The target is a DNA-binding GntR family transcriptional regulator from Kribbella, possibly just one domain of it.

Target sequence: MVRRRVMLIDDQAVELTDSYYPSKIASGTGLATAKKIRGGAVTLLAELGYEAGSVQEEISARPPTTDESAALDLADGEWVLILSRLIRTTAGEPLEMSIMTMTANGRRLRYQVSS

Starting nanobody, numbered sequentially along the chain: QVQLVESGGGLVQAGGSLRLSCAASGYTDSINSYGWFRQAPGKEREGVAAMFTRFGLTLYADSVKGRFTISRDKGKNTVYLQMDSLKPEDTATYYCAASPGGLDPNGLGQWGQGTQVTVSS

Structure prediction before any mutation:
Amino acid sequence: MVRRRVMLIDDQAVELTDSYYPSKIASGTGLATAKKIRGGAVTLLAELGYEAGSVQEEISARPPTTDESAALDLADGEWVLILSRLIRTTAGEPLEMSIMTMTANGRRLRYQVSS
Amino acid sequence: QVQLVESGGGLVQAGGSLRLSCAASGYTDSINSYGWFRQAPGKEREGVAAMFTRFGLTLYADSVKGRFTISRDKGKNTVYLQMDSLKPEDTATYYCAASPGGLDPNGLGQWGQGTQVTVSS
Repeated sequence: MVRRRVMLIDDQAVELTDSYYPSKIASGTGLATAKKIRGGAVTLLAELGYEAGSVQEEISARPPTTDESAALDLADGEWVLILSRLIRTTAGEPLEMSIMTMTANGRRLRYQVSS
Repeated sequence: QVQLVESGGGLVQAGGSLRLSCAASGYTDSINSYGWFRQAPGKEREGVAAMFTRFGLTLYADSVKGRFTISRDKGKNTVYLQMDSLKPEDTATYYCAASPGGLDPNGLGQWGQGTQVTVSS
């Protein structure tokens, strides 16, 4: 199952997000029937007993497709940042695969790493 | 920006196998997911298998899990659907899809023209 979202800042689209959920999880939760989930899908799944165990992320950049340029209202020559995120349960099963396509201009991705 | 051409459909007896191919061309570096969808007459189009170019993740519909395998030849920009233990209910037009994001019948992405698979008893 795919949930697609457009993130806005000041009424401007800044992110297109597609999130995939395994069909077993999607049919056994509210994900398949809800158009909008308060608190985010991962929070809902945790409340239902699907605990996140690991997260893999990859960040890349590329020129946009025509559809991405239109959806994000990009200027000529603007690139997009792509954040791919795979979340697995504590048992190692895929929980959520997200692909976030973001405007690059003015964007910061900030990490704080704790030991 | 991406063009997709499916091939490999045909008529097969129940219990048989087919391998579908999907050749991608154009801006293939933009592709983050590939998938196969199918549509039987009078039915809505349904997802069959998806492959993401990251993390080695594949996903399958429950109805085909264990029987169908999606795979990719990166060197040829070709995605395959190996269909084993075919059943009459697998009869449908099969479509390849590719997207820079997620695969959605109504979302961003490109579709092939479809290839017919018919499974007879």

All the structures and changes in binding described here came from computation, not from measurement.

The first step put leucine in place of Gly107 in the nanobody's CDR3, where the glycine only grazed the target's Arg4. The variant underperformed the starting design in silico and was dropped. It could not be placed on the target with confidence, so there were no new contacts to interpret. The loop may have needed glycine's flexibility or small size here.

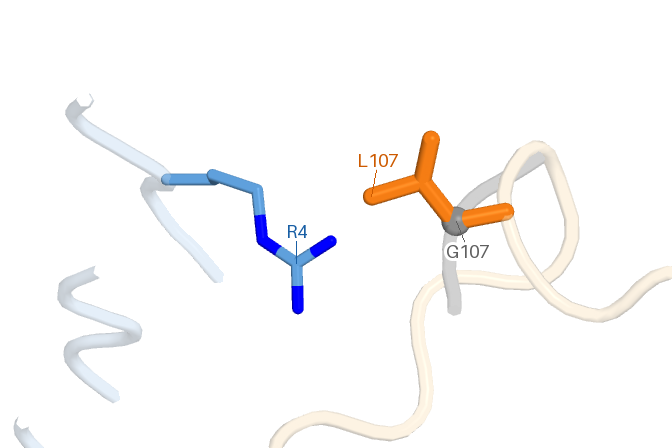
Leucine in place of Gly107 beside the target's Arg4, with the old side chain in gray, the new one in orange and target residues in blue. Here and below, any dashes link polar atoms that lie close in one sampled model; the description keeps to bonds found in a majority of the models.

The second step combined methionine in place of Asn32 in CDR1 with glutamine in place of Leu108 in CDR3. The asparagine had rested on the target's Ile99, and the leucine on its Asp67. Together the edits were predicted to improve binding, and this became the working design. Met32 still lay against Ile99, while Gln108 packed against the target's Arg4 and hydrogen-bonded to it. Methionine is a natural partner for isoleucine, as glutamine is for arginine, but this step could not show which edit mattered.

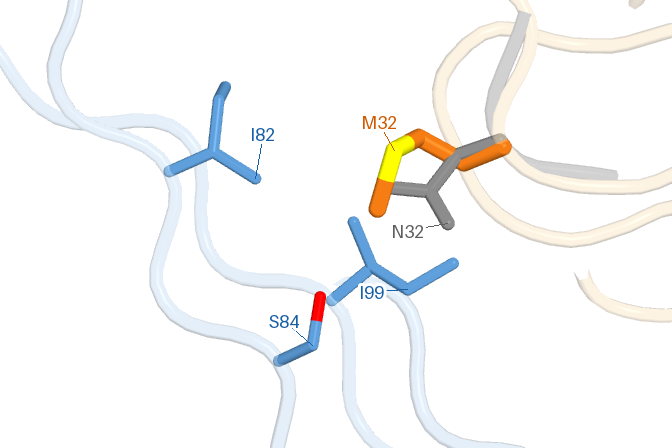
Methionine in place of Asn32, with the target's Ile82, Ser84 and Ile99.

Next came tyrosine in place of Leu57, a CDR2 residue that touched the target's Pro94 and Met97. This outperformed the working design in silico and was carried forward. Tyr57 kept both contacts and also reached the target's Leu86. The broad ring probably covered more of this hydrophobic patch, where a loop meets the strands, than leucine could.

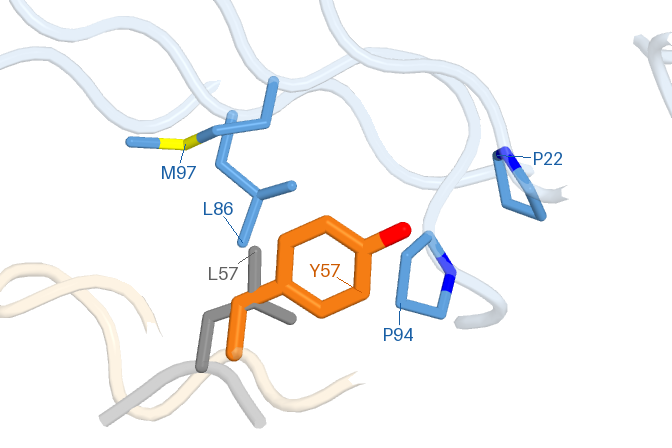
Tyrosine in place of Leu57, with the target's Pro22, Leu86, Pro94 and Met97.

The fourth step tried isoleucine in place of Gly102 in CDR3. The glycine had made backbone hydrogen bonds to the target's Arg4 and Asp18. Binding was predicted to improve, and the edit joined the working design. Ile102 preserved those bonds and added packing against the target's Val2, Asp18, Ser19, Tyr20 and Ile99. Elsewhere, the nanobody's Tyr57 gained contact with Tyr20, while its Met32, Phe52 and Gln108 stopped packing against Ile82, Ile99 and Arg4, respectively. The likely benefit was filling space that glycine had left empty without disturbing the backbone bonds.

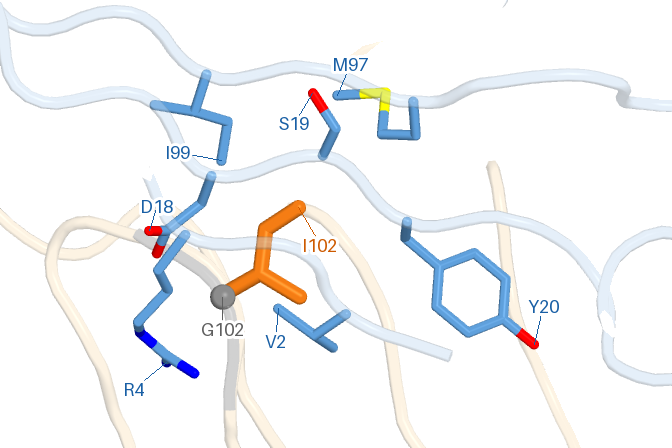
Isoleucine in place of Gly102, with the target's Val2, Arg4, Asp18, Ser19, Tyr20, Met97 and Ile99.

In CDR1, the fifth step placed phenylalanine in place of Tyr27, which lay against the target's Thr65 and hydrogen-bonded to the backbone of its Pro63. Predicted binding was about the same, so tyrosine stayed. Phe27 lacked the hydroxyl for that bond but packed on both Pro63 and Thr65. Either the bond was worth little or the extra packing made up for it.

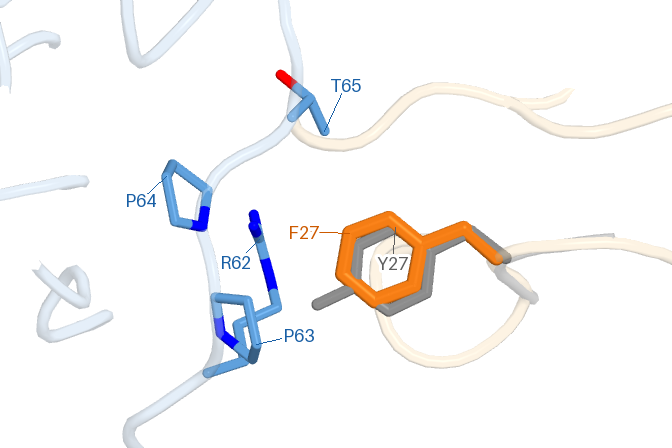
Phenylalanine in place of Tyr27, with the target's Arg62, Pro63, Pro64 and Thr65.

The sixth step introduced aspartate in place of Tyr57, whose ring by then touched the target's Tyr20, Leu86, Pro94 and Met97. The variant underperformed by a wide margin in silico and was discarded. Asp57 formed a salt bridge with the target's Arg88, and the nanobody's Ile102 picked up Met97, but all of the ring's packing was gone. A salt bridge was apparently a poor trade for covering a hydrophobic patch, especially as a carboxylate is costly to strip of water.

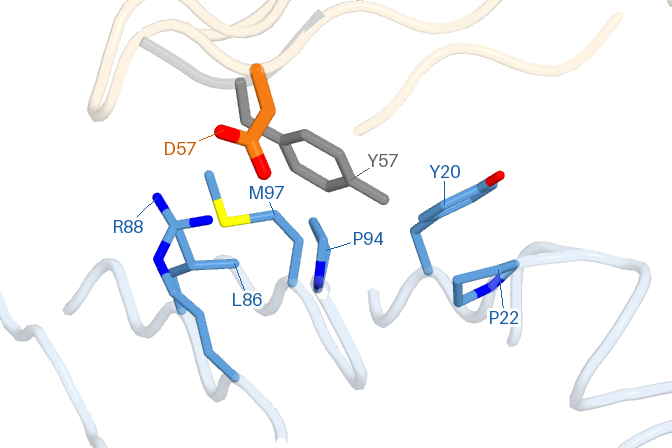
Aspartate in place of Tyr57, with the target's Tyr20, Pro22, Leu86, Arg88, Pro94 and Met97.

The seventh step restored leucine in place of Gln108, which now only brushed the target's Arg4. The two versions performed about equally in silico, and glutamine remained. Leu108 found no consistent partner on the target, so this position seemed to contribute little. That hinted that Met32 had supplied the gain in the second step, although the arrival of Ile102 had since changed the setting.

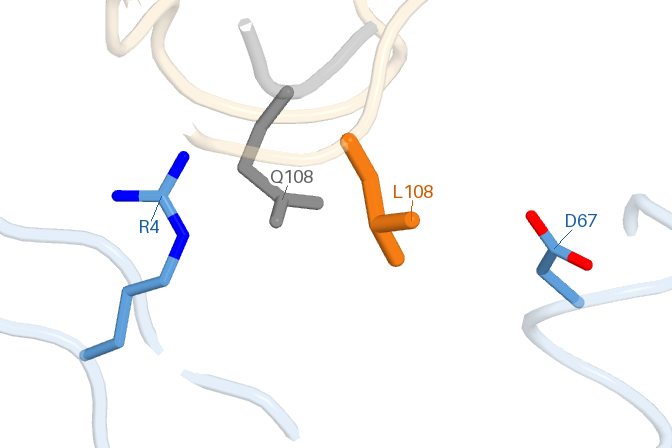
Leucine in place of Gln108, with the target's Arg4 and Asp67.

Phenylalanine in place of Met32, the CDR1 residue resting on the target's Ile99, was the eighth step. It left predicted binding essentially unchanged and was not kept. Phe32 touched the target's Ser84 and Met97 as well as Ile99, while the nanobody's Tyr27 gained packing on Pro63 and its Ile102 on Met97. There was evidently room for a ring, but the contacts did not explain why the added packing brought no gain.

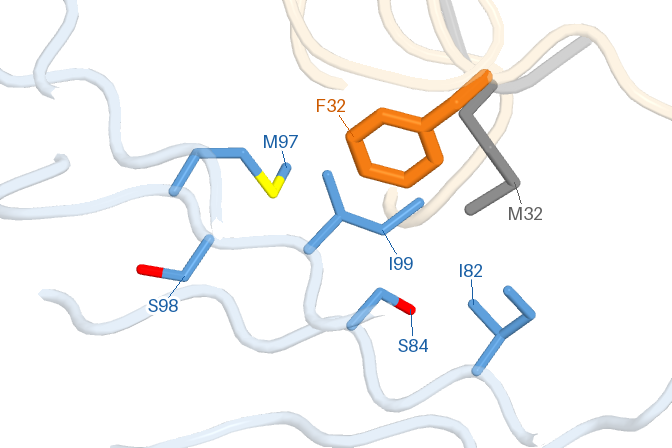
Phenylalanine in place of Met32, with the target's Ile82, Ser84, Met97, Ser98 and Ile99.

The ninth step put histidine in place of Phe55 in CDR2. This phenylalanine lay across the target's strands, touching Gln56, Glu57, Glu58, Ser84, Arg85, Leu86 and Met97. The edit was predicted to impair binding severely, and Phe55 was retained. No reliable bound arrangement emerged for the variant. Histidine is also flat and aromatic, but it is smaller and much more polar, so the site probably called for a large nonpolar face.

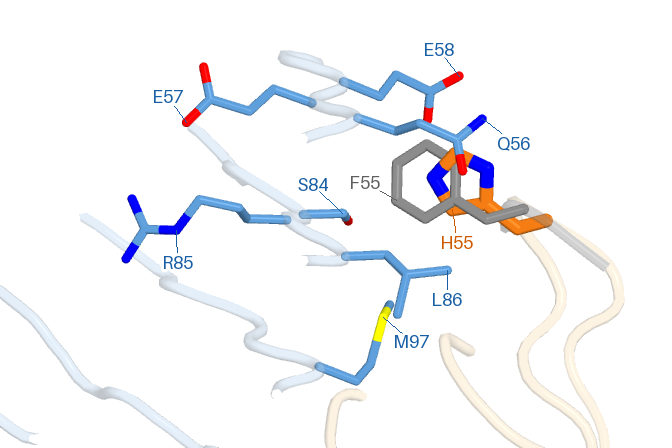
Histidine in place of Phe55, overlaid on the working design's pose, with the target's Gln56, Glu57, Glu58, Ser84, Arg85, Leu86 and Met97.

The tenth step paired threonine in place of Ser30 in CDR1 with asparagine in place of Tyr57 in CDR2. The serine had touched the target's Arg62, and the tyrosine its Tyr20, Leu86, Pro94 and Met97. This pair underperformed badly in silico and was set aside. Its position on the target was too uncertain to read contacts from. Asparagine was the likelier cause, since it resembles the aspartate tried at the same position, but this step alone could not separate the two edits.

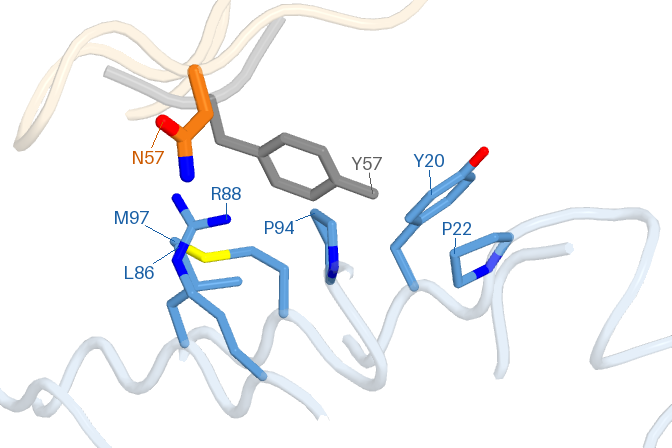
Asparagine in place of Tyr57, overlaid on the working design's pose, with the target's Tyr20, Pro22, Leu86, Arg88, Pro94 and Met97.

Back in CDR3, the eleventh step tried glutamate in place of Asp104, which formed a salt bridge with the target's Arg4. There was no clear change in predicted binding, so aspartate stayed. Glu104 maintained the bridge and also touched the target's Val2, and the nanobody's Tyr27 gained packing on Pro63. Arginine's long, flexible side chain could presumably meet an acid of either length.

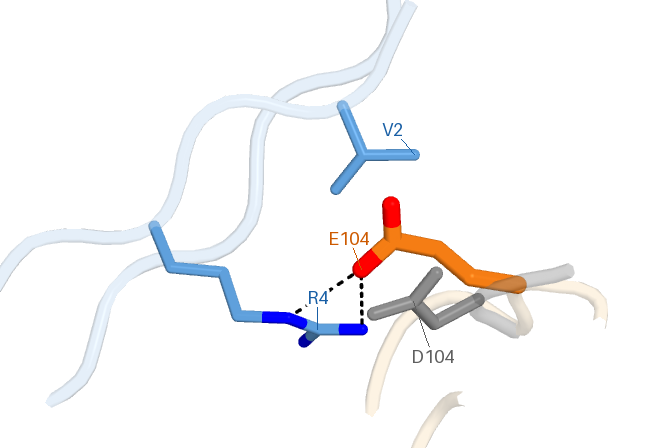
Glutamate in place of Asp104, with the target's Val2 and Arg4.

The twelfth step brought serine in place of Phe52 in CDR2 and alanine in place of Gly101 in CDR3. The phenylalanine had leaned on the target's Met97, while the glycine made only glancing contact with its Asp18 and Ile99. The combination was predicted to impair binding greatly, and neither edit was adopted. The modelling gave no trustworthy complex. Losing the ring could have removed both packing on Met97 and support for CDR2, or alanine could have strained CDR3.

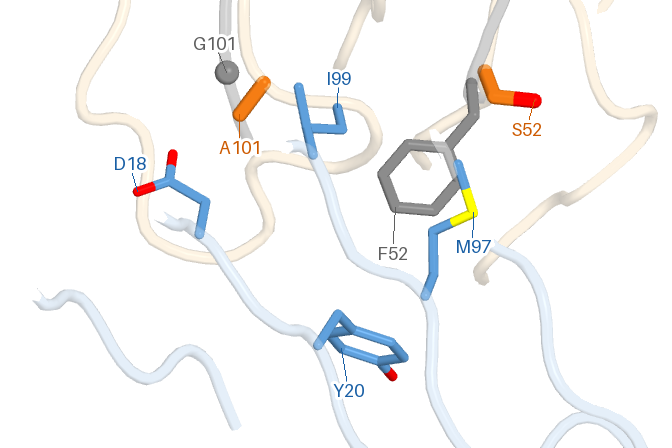
Alanine in place of Gly101 and serine in place of Phe52, overlaid on the working design's pose, with the target's Asp18, Tyr20, Met97 and Ile99.

The thirteenth step used phenylalanine in place of both Met32 and Ile102. Met32 had touched the target's Ile99, and Ile102 had packed on Val2, Asp18, Ser19, Tyr20 and Ile99 while its backbone bonded to Arg4 and Asp18. The variant underperformed in silico and went no further.

Phe32 again touched Ser84, Met97 and Ile99. Phe102 kept the isoleucine's packing partners and added Met97, but lost the backbone hydrogen bonds. The salt bridge from the nanobody's Asp104 to Arg4 also disappeared, and its Tyr27 shifted its packing from Thr65 to Pro63. Because Phe32 alone had been neutral, the ring at 102 was the probable culprit, perhaps pushing CDR3 out of position by itself or by crowding against Phe32.

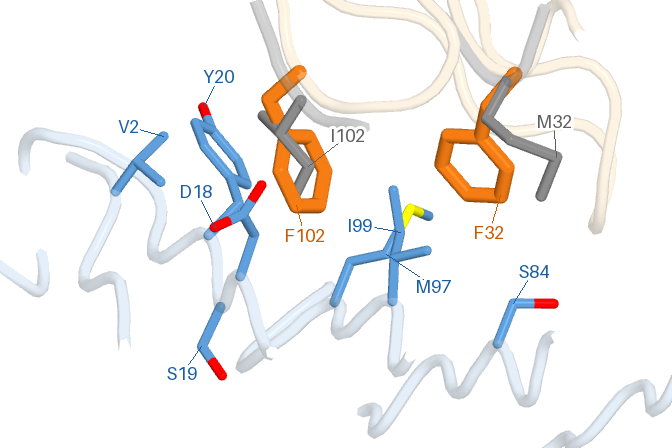
Phenylalanine in place of Ile102 and Met32, with the target's Val2, Asp18, Ser19, Tyr20, Ser84, Met97 and Ile99.

The fourteenth step joined asparagine in place of Met32, which lay on the target's Ile99, with arginine in place of Gly101, which skimmed its Asp18 and Ile99. The result was roughly level with the working design in silico, and neither edit was kept. Asn32 still touched Ile99. Arg101 packed on the target's Leu16 and Asp18 and formed a salt bridge with the latter, but it also came close to the positively charged Arg4.

Attraction and repulsion may have cancelled, or a gain from arginine may have masked a loss from asparagine, so methionine's value remained uncertain. The tolerance of so large a residue at 101 also suggested that losing Phe52 had been the main problem in the twelfth step.

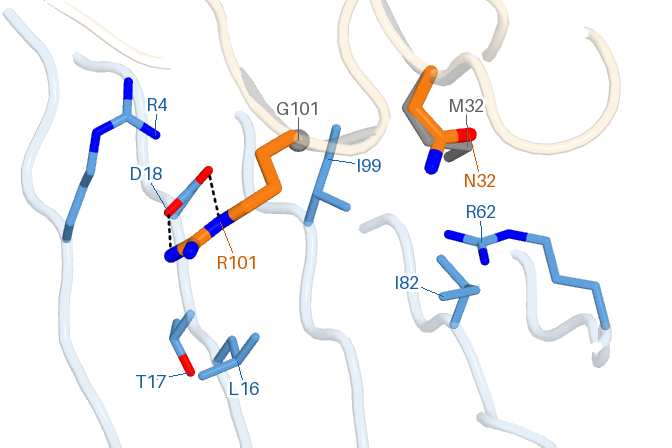
Arginine in place of Gly101 and asparagine in place of Met32, with the target's Arg4, Leu16, Thr17, Asp18, Arg62, Ile82 and Ile99.

The fifteenth step put leucine in place of Phe55, the CDR2 ring spanning the target's Gln56 to Glu58, Ser84 to Leu86, and Met97. A large drop in binding was predicted, and phenylalanine stayed. Leu55 held most of those contacts but no longer reached Glu57 or Glu58, and the nanobody's Tyr27 lost its packing on Thr65. Taken with the histidine result, this suggested that neither hydrophobicity nor aromaticity was enough alone, and that the site favored a broad, flat, nonpolar ring.

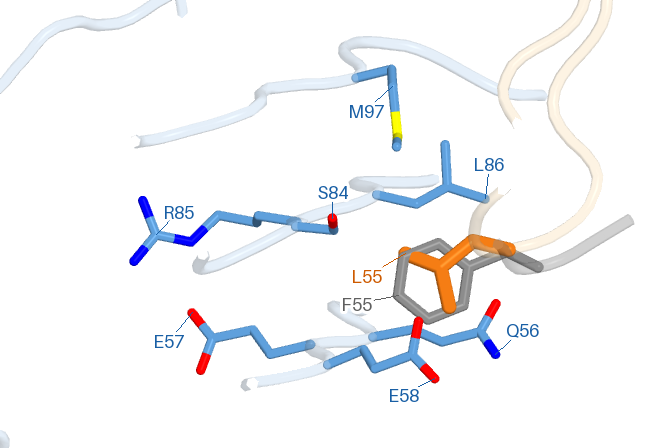
Leucine in place of Phe55, with the target's Gln56, Glu57, Glu58, Ser84, Arg85, Leu86 and Met97.

The sixteenth step tested threonine in place of Ser30 by itself, where the serine touched the target's Arg62. It neither outperformed nor underperformed appreciably in silico, and serine was retained. Thr30 touched both Arg62 and the target's Thr65, while the nanobody's Tyr27 lost its packing on Thr65, so one contact seemed simply to replace another. This neutral result pointed to Asn57 as the cause of the large loss in the tenth step.

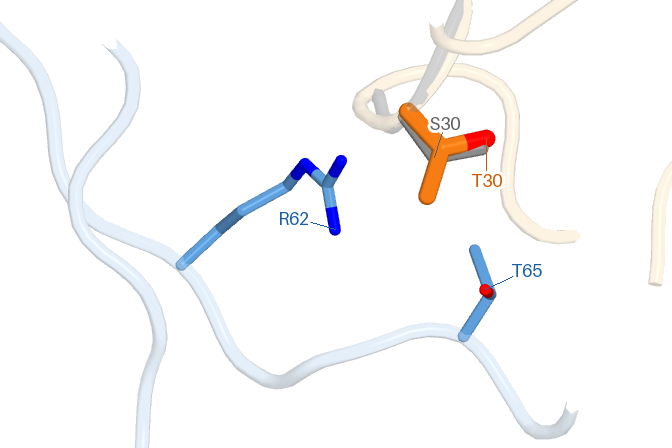
Threonine in place of Ser30, with the target's Arg62 and Thr65.

The best design overall was the one reached in the fourth step, carrying Met32, Tyr57, Ile102 and Gln108. It far outperformed the starting nanobody in silico, and its interface was predicted with confidence.

Its sequence: QVQLVESGGGLVQAGGSLRLSCAASGYTDSIMSYGWFRQAPGKEREGVAAMFTRFGYTLYADSVKGRFTISRDKGKNTVYLQMDSLKPEDTATYYCAASPGILDPNGQGQWGQGTQVTVSS

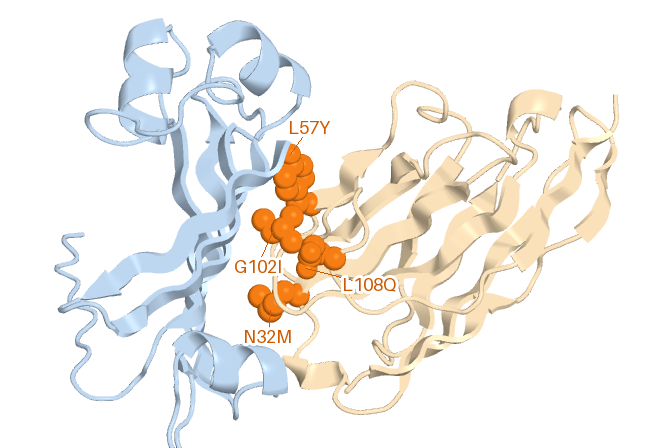
The final complex, with the target in pale blue, the nanobody in pale orange and the side chains that differ from the start as orange spheres.

Overall, the predictions favored a binder that covered the target's strands around Tyr20, Leu86, Met97 and Ile99 with well-fitted hydrophobic side chains. In CDR2, that meant phenylalanine at 55, tyrosine at 57 and probably the ring of Phe52. In CDR3, it meant a medium-sized branched residue, isoleucine, at 102, with its backbone bonded to the target's Arg4 and Asp18. Either acid served at 104 opposite Arg4, and the nanobody's Arg54 kept an untested salt bridge with the target's Glu58.

Nanobody positions 27, 30, 32 and 108 tolerated the alternatives tried in the best design, though added contacts there brought no further predicted gain. The predictions argued against shrinking the CDR2 rings or making them polar, even in exchange for a salt bridge. They also disfavored leucine at 107 and, at least alongside Phe32, a bulky ring at 102 that came at the expense of the backbone hydrogen bonds.